# Editing an antibody against Cas2

The target is Cas2, a CRISPR-associated endoribonuclease from Brooklawnia sp.

Target sequence: MTLIAAYDVRDDDRRAHLAAMLQSLGDRIQKSVFVLMVDSDSFSELRLRARQIIDTDTDSLLFFRQCATCWESHVPLGQGHVPDEVTHWAVF

Starting antibody Fv: VH: EVQLQQSGTVLARPGASVKMSCEASGYTSKYYLIHWVKQRPGQGLEWIGAIIPANGYASYIQKFKGKAKLTAVTSTTSVYMELSSLTNEDSAVYYCTLETLRSFGEYWGQGTLVTVSA VL: EIVLTQSPVTLSVTPGDSVSLSCRASRDIGDNLHWFQQTSHESPRLLIKYASTLLSGIPSRFSGSGSGTDFTLSINSVETEDFGMYFCQQSRGTKYTFGGGTKLEIK

The site is mostly helical, including target Asp13 to Leu25 and Asp41 to Ile53. Numbering runs sequentially along each chain.

All structures and outcomes here come from computer prediction, with nothing measured in the laboratory. Each variant is compared with the template, the best design so far, and only improvements carry forward.

## Heavy-chain Tyr57Phe

Does this hydroxyl matter?

Result: Removing it is predicted to be harmless. Hydrogen bonds to target Asp13 disappear, but the ring still rests against Asp13 and Ala16. Heavy-chain Ser59 bonds to Asp13 instead, perhaps compensating.

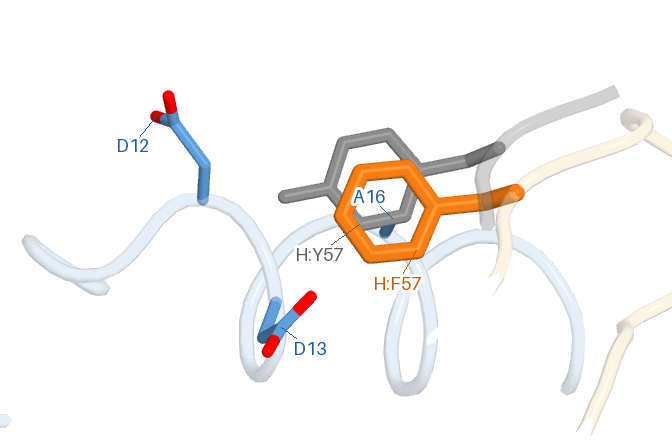
Heavy-chain Tyr57Phe (old side chain gray, new orange) with target Asp12, Asp13 and Ala16 (blue). The close-ups each come from a single predicted structure, whose polar contacts are dashed; some don't hold up in repeat predictions, and the text doesn't count them.

## Light-chain Thr94Val

What follows when a methyl replaces a hydroxyl?

Result: Computed binding goes up, and this variant becomes the template. Valine keeps threonine's contacts with target Asp13, Arg14 and His17 and adds Ile53, a nonpolar contact that may explain the gain.

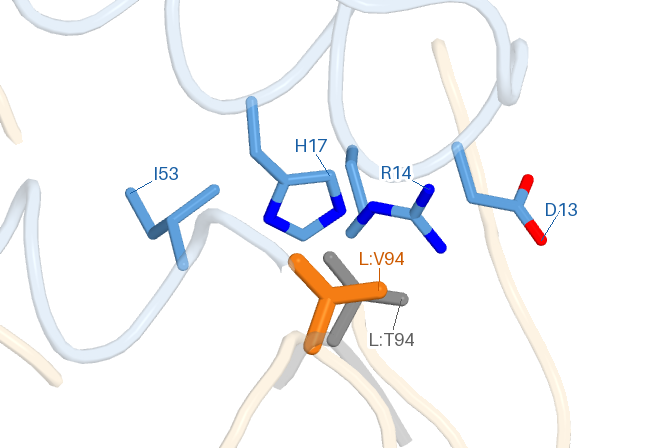
Light-chain Thr94Val with target Asp13, Arg14, His17 and Ile53.

## Light-chain Gly93Thr

What does adding a side chain do here?

Result: Computed binding goes down sharply. Glycine's backbone hydrogen-bonds to the backbone of target Gln52, whereas threonine only grazes that residue. The close approach may require glycine's small size or flexibility.

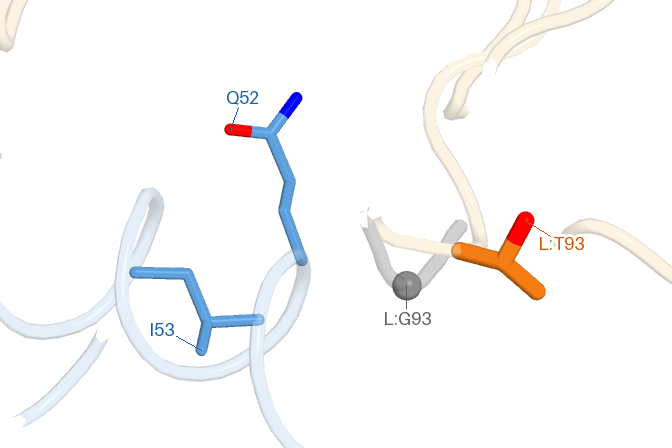
Light-chain Gly93Thr beside target Gln52 and Ile53.

## Heavy-chain Thr100His and Phe104Tyr

How do two polar rings fare?

Result: Computed binding holds about steady. Position 100 trades a backbone hydrogen bond to target Arg49 for packing against target Phe92. Position 104, already marginal, makes no lasting contact.

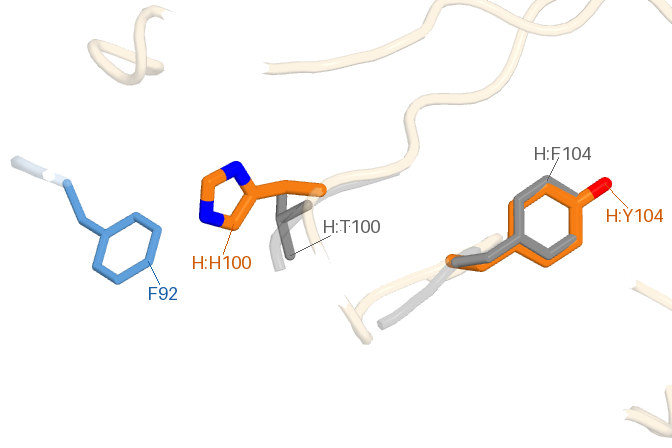
Heavy-chain Thr100His and Phe104Tyr with target Phe92.

## Light-chain Asn32Arg and Gly93Lys

What do two added positive charges do?

Result: They are predicted to be very harmful. Both original residues touch target Gln52, but the variant cannot be placed reliably, so its contacts offer no explanation. Losing glycine again is one plausible cause.

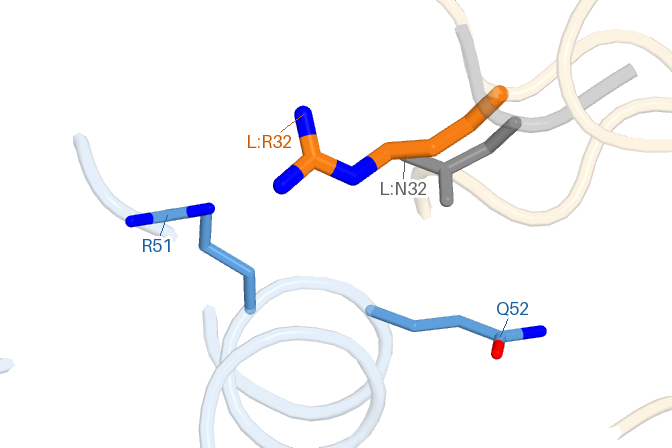
Light-chain Asn32Arg with target Arg51 and Gln52.

## Heavy-chain Ser103Ile and light-chain Tyr50Phe

What if each chain gives up a hydroxyl?

Result: The pair is predicted to be harmless. Serine only brushes target Arg49, while tyrosine touches target Leu48 and hydrogen-bonds to Arg49 and Gln52. Neither replacement holds a contact, suggesting these interactions are dispensable.

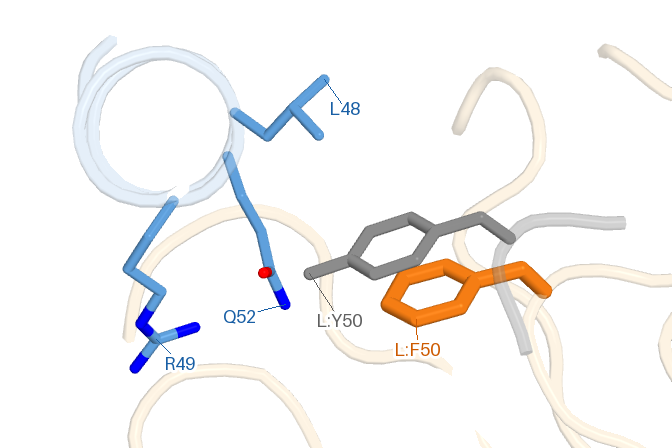
Light-chain Tyr50Phe with target Leu48, Arg49 and Gln52.

## Heavy-chain Glu99Leu and light-chain Asn32Phe

How do hydrophobic residues fare against polar neighbors?

Result: Together they are predicted to be helpful, and both join the template. Leucine replaces a salt bridge to target Arg49 with packing, while phenylalanine extends position 32's contact from target Gln52 to Arg51. These long polar side chains have carbon stretches worth covering, which may outweigh the lost polar bonds. Neither edit can be credited alone.

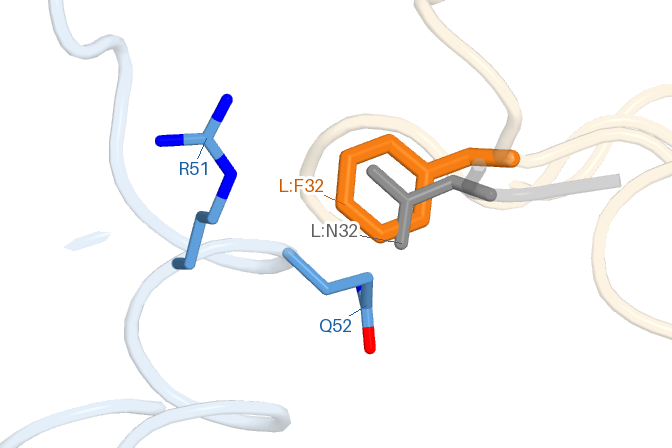
Light-chain Asn32Phe beside target Arg51 and Gln52.

## Heavy-chain Leu33Glu

What happens when leucine gives way to an acid?

Result: Computed binding goes up, and the edit enters the template. Leucine scarcely reaches target His17, whereas glutamate hydrogen-bonds to it and forms a salt bridge with target Arg49. Giving that arginine a charged partner again probably helps, as may its new hydrogen bond with heavy-chain Tyr31.

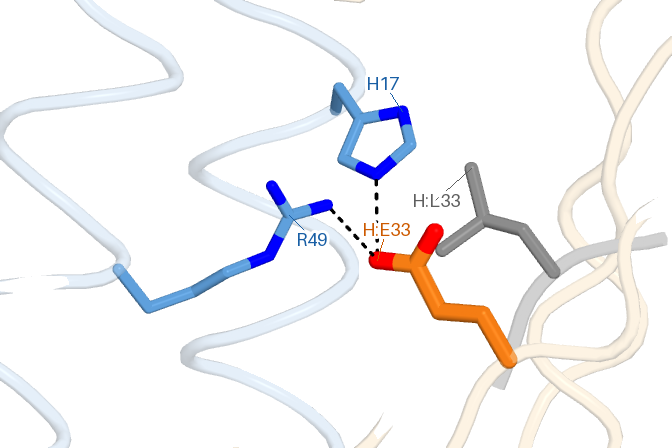
Heavy-chain Leu33Glu with target His17 and Arg49.

## Heavy-chain Ile52Leu

Does moving a branch point matter?

Result: The edit is predicted to be harmful. Leucine keeps target Ala20 and adds His17, but heavy-chain Tyr31 and Glu33 and light-chain Tyr96 all lose polar bonds to target Arg49. That indirect disruption likely outweighs the extra packing.

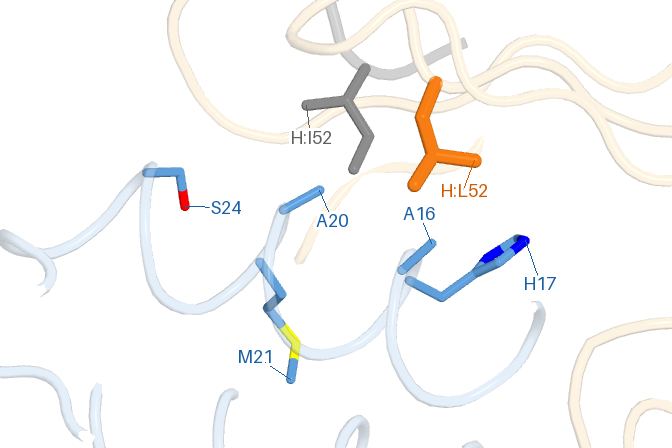
Heavy-chain Ile52Leu with target Ala16, His17, Ala20, Met21 and Ser24.

## Heavy-chain Arg102Tyr

How does tyrosine compare with arginine?

Result: Computed binding goes down. Tyrosine retains packing against target Glu45 and adds a hydrogen bond to Ser42. The cost may lie elsewhere, as heavy-chain Tyr31 loses target Ser24 and Leu25, and heavy-chain Asn55 loses its bond to the target Ala20 backbone.

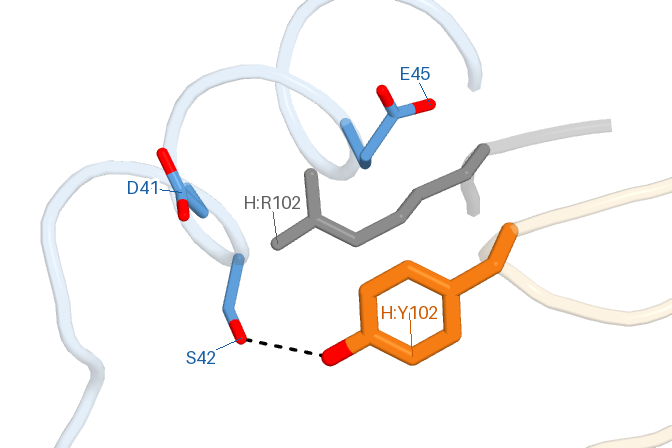
Heavy-chain Arg102Tyr near target Asp41, Ser42 and Glu45.

## Light-chain Tyr50Met

What if a flexible side chain replaces this ring?

Result: Computed binding is essentially unchanged. A faint contact with target Gln52 becomes a faint one with Arg51, consistent with a peripheral position.

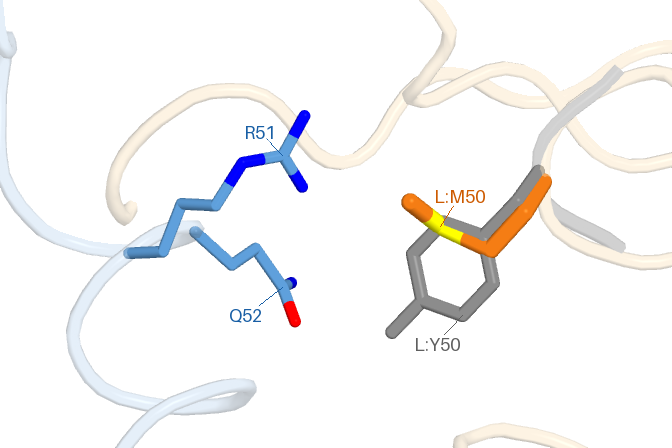
Light-chain Tyr50Met with target Arg51 and Gln52.

## Heavy-chain Tyr57Lys and light-chain Val94Thr

How does a new lysine fare alongside a restored threonine?

Result: The combination is predicted to be harmful. Tyrosine covers target Ala16, His17 and Ala20, but lysine reaches only Ala16. Threonine keeps valine's contacts and adds target Arg14.

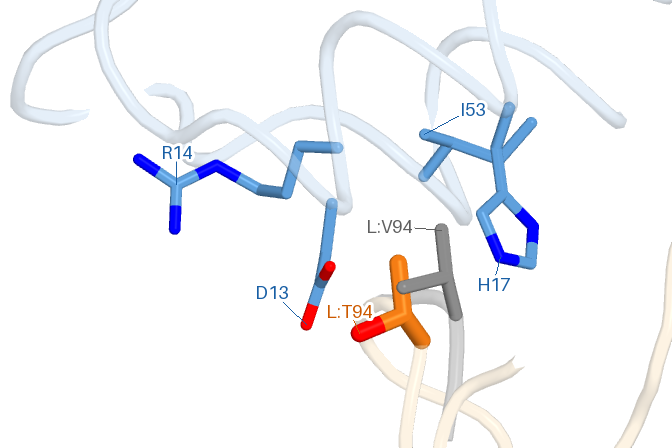
Light-chain Val94Thr with target Asp13, Arg14, His17 and Ile53.

## Light-chain Val94Thr

What does this reversal do alone?

Result: It is predicted to be harmless, though the template keeps valine. Threonine holds target His17 and exchanges Asp13 for Arg14. This points to lysine as the preceding variant's liability, and suggests that valine's earlier advantage depends on its surroundings.

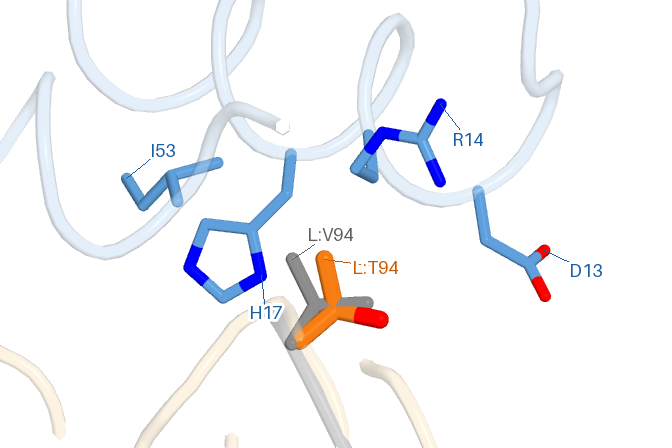
Light-chain Val94Thr beside target Asp13, Arg14, His17 and Ile53.

## Light-chain Arg92Tyr

What comes of trading this charge for a ring?

Result: Computed binding goes down. Arginine forms a salt bridge with target Asp55, while tyrosine merely skims Gln52, Ile54 and Asp55, apparently too little to replace the charge pair.

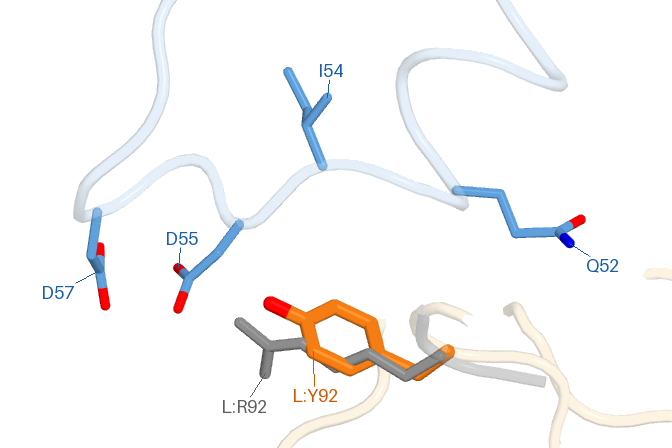
Light-chain Arg92Tyr with target Gln52, Ile54, Asp55 and Asp57.

## Light-chain Phe32Ile and Lys95Asn

Do two smaller side chains make a difference?

Result: Computed binding stays about level. Isoleucine keeps target Gln52 but loses Arg51, and asparagine gives up lysine's salt bridge to target Asp13. Neither lost contact seems essential.

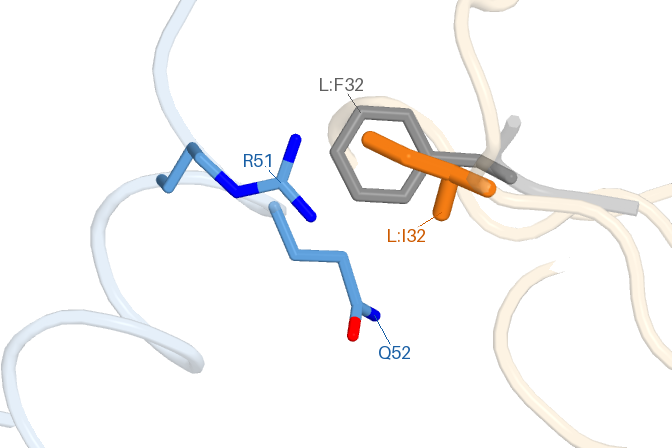
Light-chain Phe32Ile with target Arg51 and Gln52.

## Heavy-chain Lys30Arg

Does the choice of basic residue matter?

Result: The swap is predicted to be harmless. Lysine hardly meets target Ser24 and Trp89, and arginine settles against Ser24 without evident benefit.

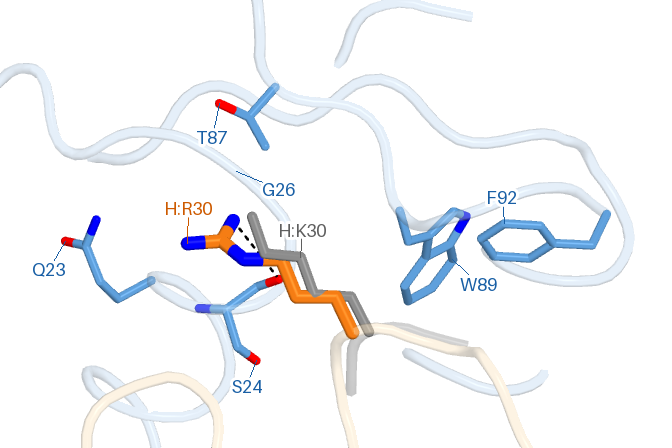
Heavy-chain Lys30Arg with target residues including Gln23, Ser24 and Trp89.

## Heavy-chain Tyr31Phe and light-chain Phe32Asn

What if one position loses polarity and another regains it?

Result: Computed binding goes down steeply. Position 31 keeps target Met21 and Ser24 but loses Leu25 and its hydrogen bond to Arg49. Position 32 exchanges packing against target Arg51 and Gln52 for a hydrogen bond to Gln52. Either edit, or both, could be responsible.

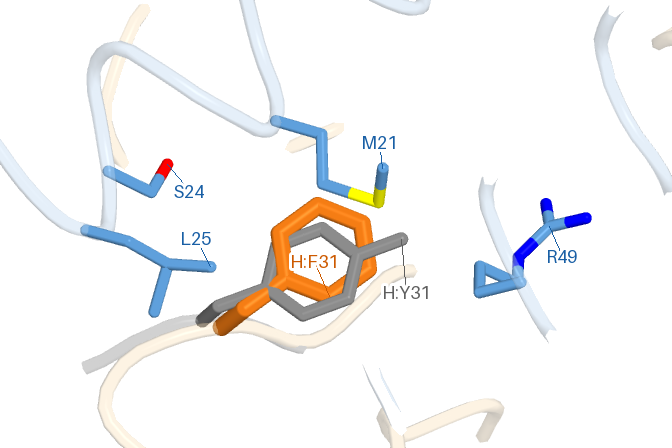
Heavy-chain Tyr31Phe with target Met21, Ser24, Leu25 and Arg49.

## Light-chain Tyr50Ile

How does a branched side chain fare here?

Result: It is predicted to be harmful. Only a glancing contact with target Gln52 vanishes locally, but other losses include the salt bridge from heavy-chain Glu33 to target Arg49. Since phenylalanine and methionine are tolerated, branching near the backbone may shift the fit.

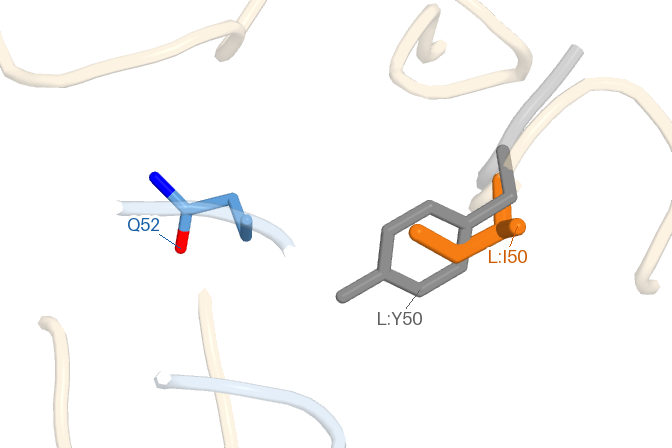
Light-chain Tyr50Ile with target Gln52.

## What this target wants from a binder

The best design carries heavy-chain Leu33Glu and Glu99Leu with light-chain Asn32Phe and Thr94Val. Its computed binding is far better than the starting antibody's, and its interface is confidently modelled.

Final sequence: VH: EVQLQQSGTVLARPGASVKMSCEASGYTSKYYEIHWVKQRPGQGLEWIGAIIPANGYASYIQKFKGKAKLTAVTSTTSVYMELSSLTNEDSAVYYCTLLTLRSFGEYWGQGTLVTVSA VL: EIVLTQSPVTLSVTPGDSVSLSCRASRDIGDFLHWFQQTSHESPRLLIKYASTLLSGIPSRFSGSGSGTDFTLSINSVETEDFGMYFCQQSRGVKYTFGGGTKLEIK

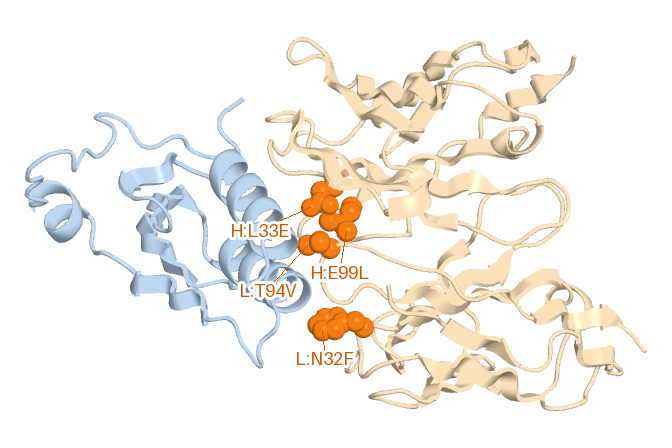
The final complex, with the target pale blue, the binder pale orange and side chains that differ from the start as orange spheres.

The predictions favor surrounding target Arg49 with an acid at heavy-chain 33, a hydrophobic residue at heavy-chain 99, and tyrosines at heavy-chain 31 and light-chain 96. Along the target helix bearing Ala20, they favor isoleucine at heavy-chain 52 and an aromatic ring at heavy-chain 57.

Around target Gln52, they prefer glycine at light-chain 93 and probably a hydrophobic residue at light-chain 32. Arginines at light-chain 92 and heavy-chain 102 suit target Asp55 and Glu45, respectively. Valine suits light-chain 94, although threonine does about as well in the final setting.

The predictions argue against enlarging light-chain Gly93, replacing either arginine with tyrosine, or putting lysine at heavy-chain 57. They also disfavor leucine at heavy-chain 52 and isoleucine at light-chain 50, which appear to disturb the bonds around target Arg49 indirectly.